This example follows a nanobody, a small single-domain antibody, through a series of substitutions against a SLAP domain-containing protein from Ornithinibacillus; the sequence shown may be only one domain of it. Every structure and every outcome below was computed, not measured, so experiments might tell a different story.

Target sequence: MQQLQFESAWDKTIANDDREHIIQVFNKNMDLYHQSQGISFTSLRYAKNHKDDLLVIAIVHNTTNEPFIFKDQMVSYTVNHELIGEYSFSISVDHLPPKTSMPWTFIYPKGTYSLEVNKLGVLKLED

Starting binder sequence: DVQLQASGGGSVQAGGSLRLSCVASQNLLTFRSMGWYRQVPGSQRERVALIVGEHIHYAGSVEGRFTISRDNAKNSIYLQMNNLKPEDSAVYYCRARRNEIYWGQGTQVTVSS

Folding the sequences together gives this model.
Amino acid sequence: MQQLQFESAWDKTIANDDREHIIQVFNKNMDLYHQSQGISFTSLRYAKNHKDDLLVIAIVHNTTNEPFIFKDQMVSYTVNHELIGEYSFSISVDHLPPKTSMPWTFIYPKGTYSLEVNKLGVLKLED
Amino acid sequence: DVQLQASGGGSVQAGGSLRLSCVASQNLLTFRSMGWYRQVPGSQRERVALIVGEHIHYAGSVEGRFTISRDNAKNSIYLQMNNLKPEDSAVYYCRARRNEIYWGQGTQVTVSS
């Protein structure tokens, strides 16, 4: 059965309302985790910071029976099938355990994404 | 429509250097990212170096030895490969991305001990 885990820094700092929302989204999609095997994402929201970086907040899912080392992984972000950005990411955990979902913020630095982002998009792990 | 022509491969002894070139048929500024991948038979292509906007990322195995650069006036990107090792032997592919990914035809690099 898929489990939801929070990375320790996330766990210490997340507001209760945000935690409850993430739990609700995770539980609502429970049926979907059995239908595929791999690394996938559920986008929650996006924002821009003061440096004009694009922050994409999402839940990362490992629906496999094997741990996944999320290091130097290319992740694309698309809206309406149009590429907004792609960048290399590492999640600051040793691994994403089997059958485990984890919230994470993917930060696309200024200059690496389209300036016309106005809708929540889709994250995808690129080979 | 988009054509990438890679060149500069060859055979070299360990410790040697090579410079790869890739000429695009379109303006480099129209691409979201561009860079170099490599592949040995039986393995997946792996990223060697990638330019995304003004950010450059290198694979850990080549950092400090390889340098990617671009010349927008010549619609070209380059990979300077120094202190080459036998494990750097591969077919090297130029890659550019807009919405779609475009690949050049590979250029073989062979490093002998």
């Amino acid at each position: 059965m898929q489990q939801l885990q929070f990375e320790s820094a996330w766990d210490k700092t997340i507001a209760n309302d945000d935690r409850e929302h993430i739990i609700q989204v995770f539980n609502k999609n429970m049926d979907l985790y059995h239908q595929s095997q791999g690394i996938s994402f559920t986008s929650l929201r996006y924002a821009k910071n003061h440096k004009d970086d694009l922050l994409v907040i999402a839940i990362v899912h490992n629906t496999t029976n094997e741990p996944f080392i999320f290091k130097d992984q290319m992740v694309s972000y698309t809206v309406n099938h149009e590429l907004i950005g792609e960048y290399s990411f590492s999640i600051s955990v040793d691994h994403l355990p089997p059958k485990t979902s984890m919230p994470w913020t993917f930060i696309y630095p200024k200059g690496t994404y389209s300036l016309e982002v106005n809708k929540l998009g889709v994250l995808k792990l690129e080979d | 429509d988009v054509q990438l022509q890679a060149s500069g491969g060859g055979s070299v002894q360990a410790g040697g250097s090579l410079r790869l070139s890739c000429v695009a048929s379109q303006n480099l500024l129209t691409f979201r990212s561009m860079g170099w991948y490599r592949q040995v038979p039986g393995s997946q292509r792996e990223r060697v170096a990638l330019i995304v906007g003004e950010h450059i990322h290198y694979a850990g195995s080549v950092e400090g030895r390889f340098t990617i650069s671009r010349d927008n006036a010549k619609n070209s990107i380059y990979l300077q490969m120094n202190n080459l090792k036998p494990e750097d032997s591969a077919v090297y592919y130029c890659r550019a991305r807009r919405n779609e990914i475009y690949w050049g035809q590979g250029t073989q690099v062979t490093v002998s001990s």

Residues in both chains are numbered sequentially along the sequences shown, not by an antibody numbering scheme.

In the starting model, the binder rested on a strand-rich face of the target, chiefly residues 82 to 88 and Met74, with loop residues around Pro109 to Thr112 at one edge and Glu126 at another. The third binding loop (CDR3) supplied most of the polar contacts. Its Arg97 formed salt bridges with target Glu86 and Glu126 and lay against Leu83; its Arg95 formed a salt bridge with Glu86; its Asn99 hydrogen-bonded to the backbone of His81 and Leu83 and touched Glu82. From the first loop (CDR1), Arg32 reached Leu83 and Ser33 hydrogen-bonded to Glu86. From the second (CDR2), Leu50 met Met74, Val52 met Thr112, His55 lay among Tyr87, Pro109 and Thr112, and His57 lay against Ser88. Framework residue Arg47 touched Met74 and hydrogen-bonded to Ser88.

Each mutant was built on the running best, the most favorable design predicted so far, and replaced it only if predicted to bind better.

### Arg97→Lys

This substitution exchanged one positively charged side chain for another in CDR3. Arg97 had bridged target Glu86 and Glu126 while lying along Leu83.

The Arg97→Lys variant showed much poorer predicted binding, and the starting design remained the running best. The model gave no dependable placement for the mutant, so there were no new contacts to read. Lysine keeps the charge but ends in a smaller charged group than arginine's broad one, which probably serves two acidic partners less well.

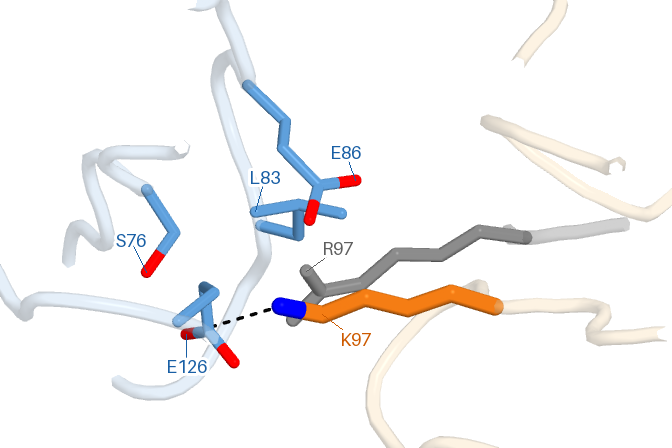
Close-up of Arg97→Lys with target residues Ser76, Leu83, Glu86 and Glu126; the old side chain is gray, the new one orange and the target's residues blue. Only one of the repeated predictions is pictured each time, with dashes for its possible hydrogen bonds; the discussion ignores those that don't recur across predictions.

### Arg95→Lys

The same exchange was then made two positions earlier in CDR3, where Arg95 had formed a salt bridge with target Glu86.

Put simply, Arg95→Lys was predicted to make this binder stick to the target less tightly. The loss was plain, though not as severe as with Lys97, and the running best was unchanged. Lys95 still formed the salt bridge with Glu86, so the listed contacts do not explain the result. The difference between the two charged groups may matter here as well.

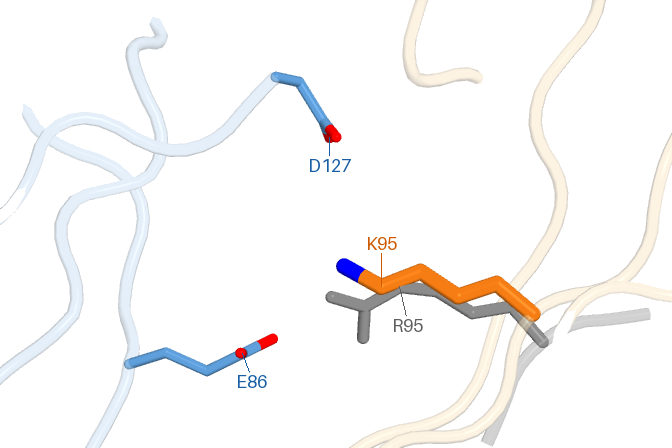
Close-up of Arg95→Lys with target residues Glu86 and Asp127.

### Arg97→Tyr

Here the charged Arg97, with its salt bridges to target Glu86 and Glu126 and its contact with Leu83, gave way to a large, uncharged aromatic residue.

Under Arg97→Tyr, the interface with the target was predicted to become weaker, again by a plain margin, and the mutant was set aside. The binder shifted on the target. Tyr97 touched Leu83 and hydrogen-bonded to the backbone of Leu83 and Ile84, while binder Arg32 moved from Leu83 to Tyr113 and Leu50 lost Met74. Tyrosine found new partners, but it carries no positive charge to offer the two glutamates, a likely reason for the loss.

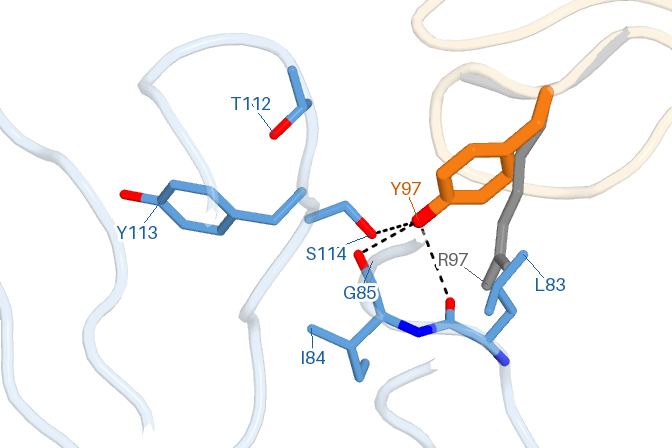
Close-up of Arg97→Tyr, with the old binder laid onto the new pose, and target residues Leu83, Ile84, Gly85, Thr112, Tyr113 and Ser114.

### Asn99→Ser

Asn99, also in CDR3, had hydrogen-bonded to the backbone of target His81 and Leu83 and rested against Glu82. Serine is polar too, but shorter.

For the binder in complex with the target, Asn99→Ser was predicted to be an affinity-neutral change. With no improvement, the running best stayed in place. Ser99 kept the hydrogen bond to the Leu83 backbone but lost the other two contacts. Elsewhere, binder Arg32 lost its hydrogen bond to Leu83, Arg97 lost its packing against Glu86, and Ser33 gained a contact with Glu86. The retained hydrogen bond may account for much of what this position contributed.

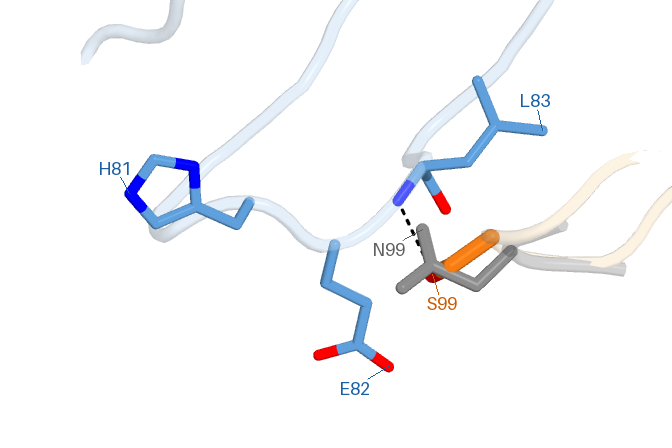
Close-up of Asn99→Ser with target residues His81, Glu82 and Leu83.

### Gly53→Asn/Arg97→Tyr

This double mutant paired the Tyr97 substitution with a change in CDR2. Gly53 had made only marginal contact with target Gly111; Arg97 had its usual salt bridges to Glu86 and Glu126.

What Gly53→Asn/Arg97→Tyr did, basically, was reduce predicted binding, and by a large amount. The running best did not change. No reliable interface emerged from the model. Tyr97 alone had cost less, which hints that Asn53 added to the damage, perhaps because it put a bulkier side chain where there had been none.

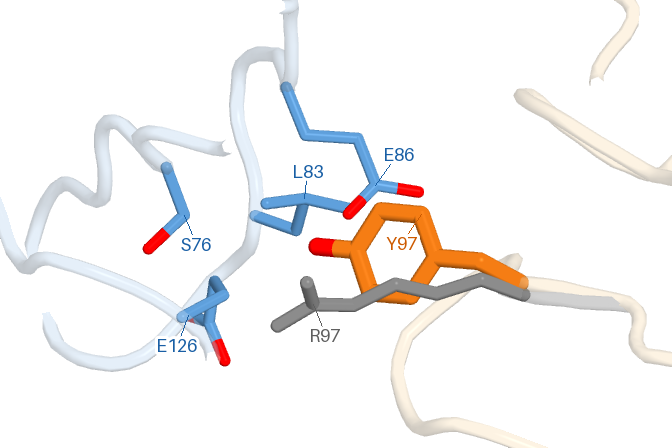
Close-up of the Arg97→Tyr substitution in this double mutant, laid onto the earlier design's pose, with target residues Ser76, Leu83, Glu86 and Glu126.

### His55→Tyr

In CDR2, His55 had nestled among target Tyr87, Pro109 and Thr112. Tyrosine is also aromatic, but larger.

His55→Tyr in the binder was likely on par with the running best, which was therefore kept. Tyr55 touched the same three target residues, and the only listed loss was the packing of binder Arg97 against Glu86. An aromatic ring appears to be what this pocket of contacts uses, and both residues provide one.

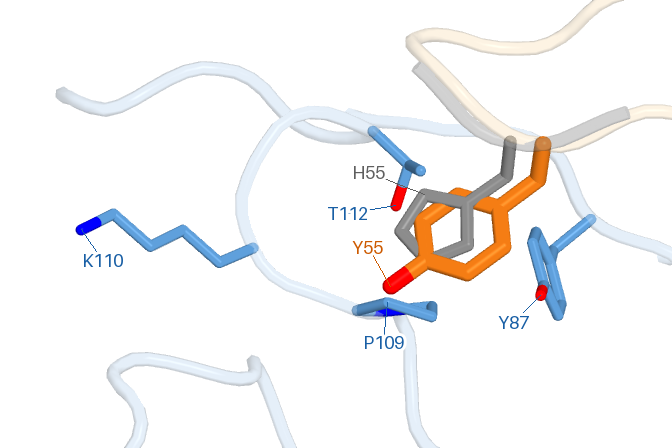
Close-up of His55→Tyr with target residues Tyr87, Pro109, Lys110 and Thr112.

### Arg95→Ser

This mutant replaced Arg95, the salt-bridge partner of target Glu86, with a short, uncharged residue.

The Arg95→Ser variant showed much poorer predicted binding and was not carried forward. The model no longer placed the binder with any certainty. Serine cannot form a salt bridge, so Glu86 would have lost one of its positive partners. That this loss was larger than the one with Lys95 suggests that charge matters here, even if it is not sufficient.

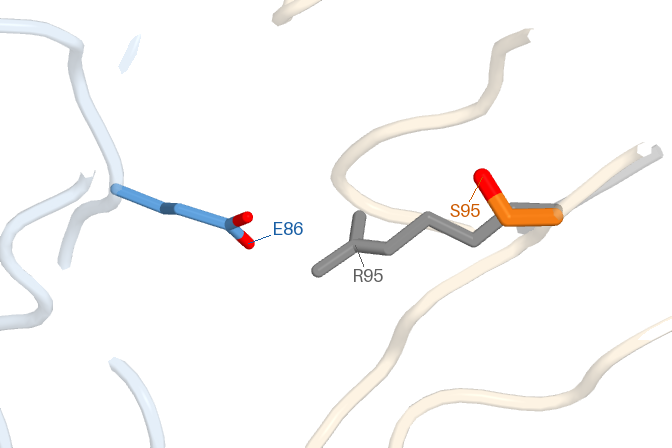
Close-up of Arg95→Ser with target residue Glu86.

### Ser33→Ile/Arg97→Trp

Two residues facing target Glu86 changed together. Ser33 in CDR1 had hydrogen-bonded to it, and Arg97 had formed salt bridges with it and with Glu126.

Put simply, Ser33→Ile/Arg97→Trp was predicted to make this binder stick to the target far less tightly, and the running best held. The modelled interface could not be trusted in any detail. Both new side chains are nonpolar or nearly so, a poor exchange opposite acidic residues. The pair does not show how much Ile33 contributed.

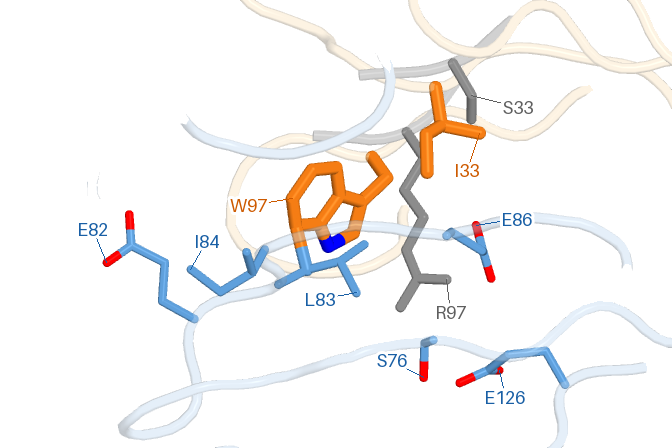
Close-up of Ser33→Ile/Arg97→Trp with target residues Ser76, Glu82, Leu83, Ile84, Glu86 and Glu126.

### His57→Asp/Arg95→Trp

His57 in CDR2 had rested against target Ser88, and Arg95 had held Glu86 by a salt bridge. The first became acidic, the second a large aromatic.

Under His57→Asp/Arg95→Trp, the interface with the target was predicted to become much weaker. The running best stood, and no contacts could be assigned with confidence. Removing the positive charge at 95 is a plausible contributor, since Ser95 had also been costly, but the share due to Asp57 remains unknown.

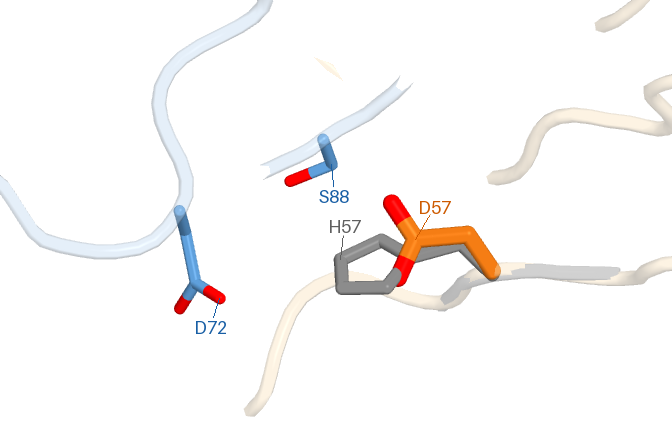
Close-up of the His57→Asp substitution in this double mutant, laid onto the earlier design's pose, with target residues Asp72 and Ser88.

### Ser33→Glu/Leu50→Phe

Ser33 had hydrogen-bonded to target Glu86, while Leu50 in CDR2 had packed against Met74. This mutant put an acid at the first position and a bulkier aromatic at the second.

For the binder in complex with the target, Ser33→Glu/Leu50→Phe was predicted to be a strongly affinity-reducing change, and it was not kept. The model offered no settled arrangement. Glu33 would bring a negative charge toward the negative Glu86, where repulsion is likely; whether Phe50 also did harm cannot be separated out.

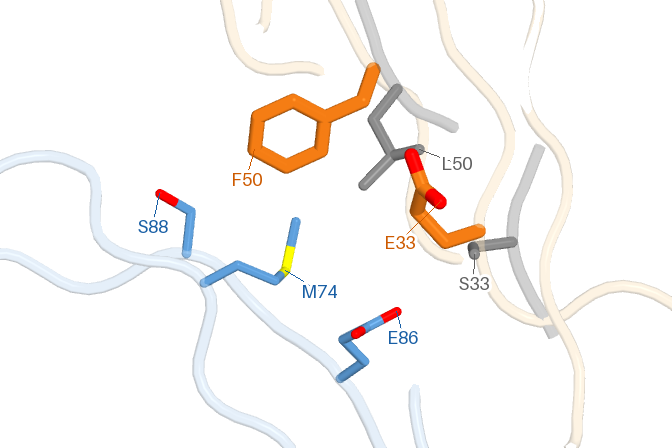
Close-up of Ser33→Glu/Leu50→Phe with target residues Met74, Glu86 and Ser88.

### Gly53→Thr

Gly53, which had only grazed target Gly111, was now changed on its own, to a residue with a branched, polar side chain.

What Gly53→Thr did, basically, was reduce predicted binding. The loss was plain, and the running best remained. Yet Thr53 gained a hydrogen bond to the backbone of Gly111. At the same time, neighboring binder residue Val52 lost its packing against Thr112. The added bulk may have disturbed that neighbor, at a cost the new hydrogen bond did not repay.

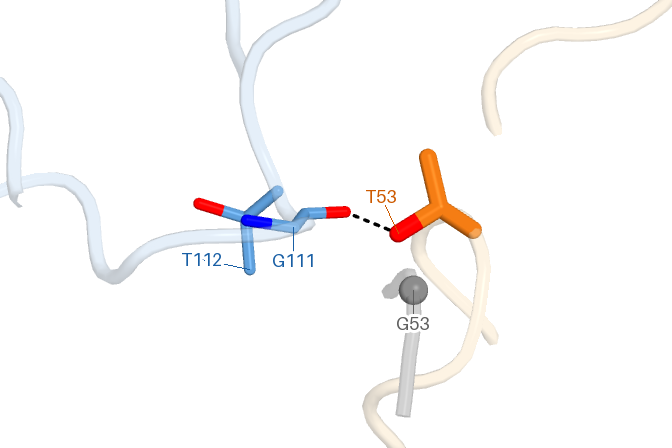
Close-up of Gly53→Thr with target residues Gly111 and Thr112.

### Arg32→Ile/Met34→Val

Both substitutions fell in CDR1. Arg32 had lain against target Leu83 and hydrogen-bonded to its backbone. Met34 had made no steady contact with the target.

Arg32→Ile/Met34→Val in the binder was likely a better binder than the running best, by a plain margin, and it became the new running best. Ile32 packed against Leu83 and Gly85, Val34 still made no steady contact, and Ser33 now also packed against Glu86, while Arg97 lost its packing there. A nonpolar side chain suits Leu83, which may have helped, but the two substitutions were never tested apart.

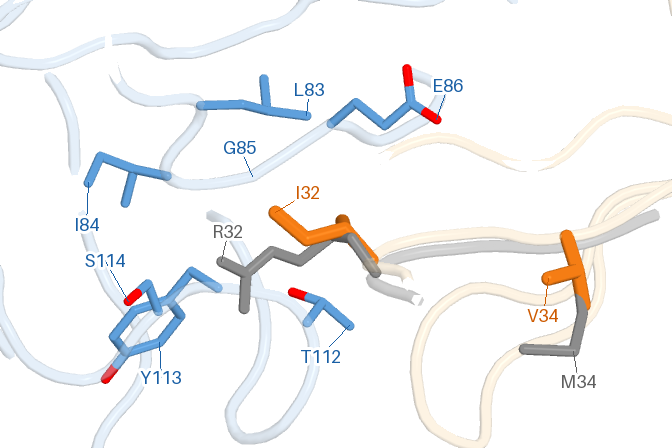
Close-up of Arg32→Ile/Met34→Val with target residues Leu83, Ile84, Gly85, Glu86, Thr112, Tyr113 and Ser114.

### Ser33→Gly/Gly53→Ala

Working from the Ile32/Val34 design, this mutant removed the side chain of Ser33, which hydrogen-bonded to and packed against target Glu86, and added a methyl group at Gly53, which barely met Gly111.

The Ser33→Gly/Gly53→Ala variant showed much poorer predicted binding, so the Ile32/Val34 design remained the running best. Its interface could not be modelled dependably. Glycine has no side chain with which to hold Glu86, a likely part of the loss, though Ala53 may have contributed.

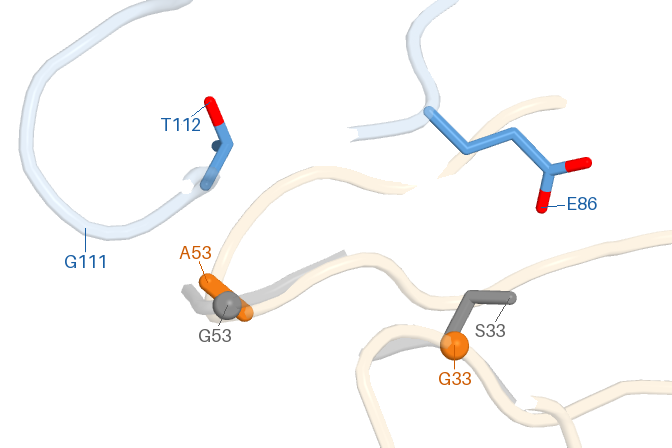
Close-up of Ser33→Gly/Gly53→Ala with target residues Glu86, Gly111 and Thr112.

### Asn99→Thr

Position 99 was revisited. In the running best, Asn99 packed against target Glu82 and hydrogen-bonded to the backbone of Leu83. Threonine is polar like asparagine, but also carries a methyl group.

Put simply, Asn99→Thr was predicted to make this binder stick to the target more tightly. The gain was plain, and Thr99 was carried forward in the new running best. It made the same two contacts as Asn99, so the contacts do not explain the improvement; they show only that threonine can fill the same role.

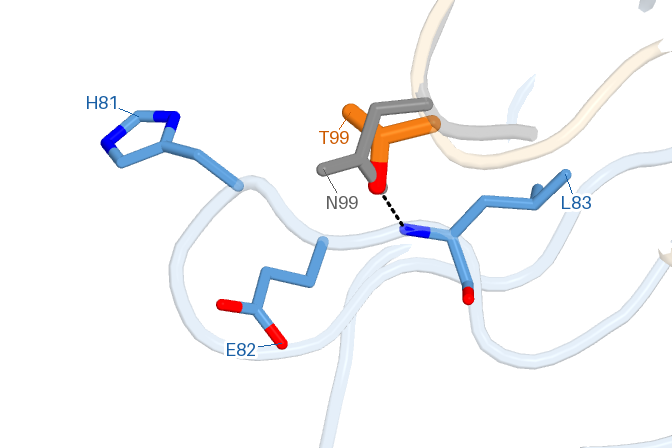
Close-up of Asn99→Thr with target residues His81, Glu82 and Leu83.

### Arg97→His

In the improved background, Arg97 still formed salt bridges with target Glu86 and Glu126 and packed against Leu83. Histidine is smaller and usually carries little positive charge at neutral pH.

Under Arg97→His, the interface with the target was predicted to become much weaker, and the running best was retained. The binder shifted. His97 packed against Leu83 and Ile84 and hydrogen-bonded to the Leu83 backbone, but both salt bridges were gone. Ile32 left Leu83 and Gly85 for Gly111, Thr112 and Tyr113, and Ser33 lost its hydrogen bond to Glu86. Losing the strong charge of arginine is the likeliest cause.

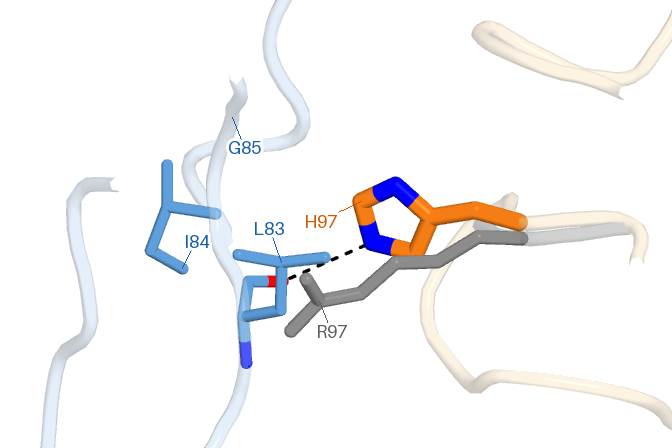
Close-up of Arg97→His, with the old binder laid onto the new pose, and target residues Leu83, Ile84 and Gly85.

### His57→Leu

His57 packed against target Tyr87 and Ser88 in the running best. Leucine replaced its polar ring with a nonpolar chain.

For the binder in complex with the target, His57→Leu was predicted to be an affinity-enhancing change, again by a plain margin, and it was adopted. Leu57 packed against Met74 and Tyr87 and gave up Ser88, while Ser33 lost its packing against Glu86. A nonpolar side chain beside Met74 and the ring of Tyr87 is a reasonable explanation for the gain.

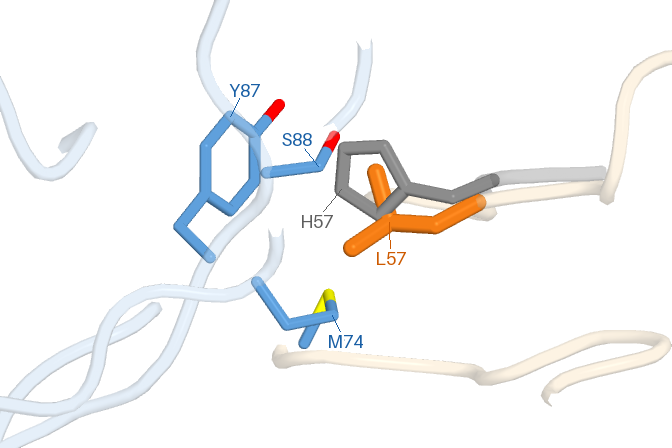
Close-up of His57→Leu with target residues Met74, Tyr87 and Ser88.

### What this target wants from a binder

The best design overall was this last one, carrying Ile32, Val34, Leu57 and Thr99. It was predicted to bind far better than the starting design.

Final binder sequence: DVQLQASGGGSVQAGGSLRLSCVASQNLLTFISVGWYRQVPGSQRERVALIVGEHILYAGSVEGRFTISRDNAKNSIYLQMNNLKPEDSAVYYCRARRTEIYWGQGTQVTVSS

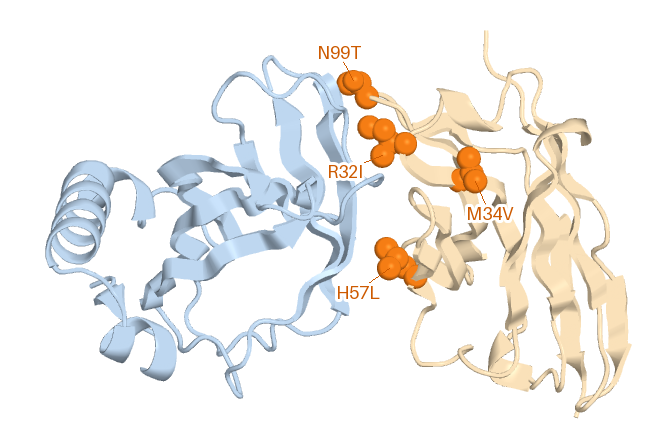
The whole final complex, with the target pale blue, the binder pale orange and the side chains that differ from the start shown as orange spheres.

The predictions favor a binder that answers the target's acidic patch with arginine. Position 97, facing Glu86 and Glu126, tolerated neither lysine, tyrosine nor histidine, and the double mutants with tyrosine or tryptophan there also failed. Position 95, facing Glu86, likewise favored arginine: lysine was worse despite keeping the salt bridge, and serine was much worse.

Around that patch, the predictions favor nonpolar side chains where the target is nonpolar. Leucine at 57 suited Met74 and Tyr87, and isoleucine at 32 packed well by Leu83, though its benefit was seen only together with Val34. At 55, histidine and tyrosine served equally, consistent with a need for an aromatic ring near Tyr87, Pro109 and Thr112. At 99, a small polar residue that hydrogen-bonds to the Leu83 backbone was enough, with threonine the best predicted choice.

Some positions are best left alone. Threonine at 53 was unfavorable, and asparagine and alanine appeared there only in failed pairs, so glycine looks safest. Serine at 33 held Glu86 by a hydrogen bond; isoleucine, glutamate and glycine all failed there, but always alongside another substitution, so the case for serine is suggestive, not proven. The same doubt covers phenylalanine at 50. Above all, the predictions advise against giving up positive charge opposite Glu86 and Glu126.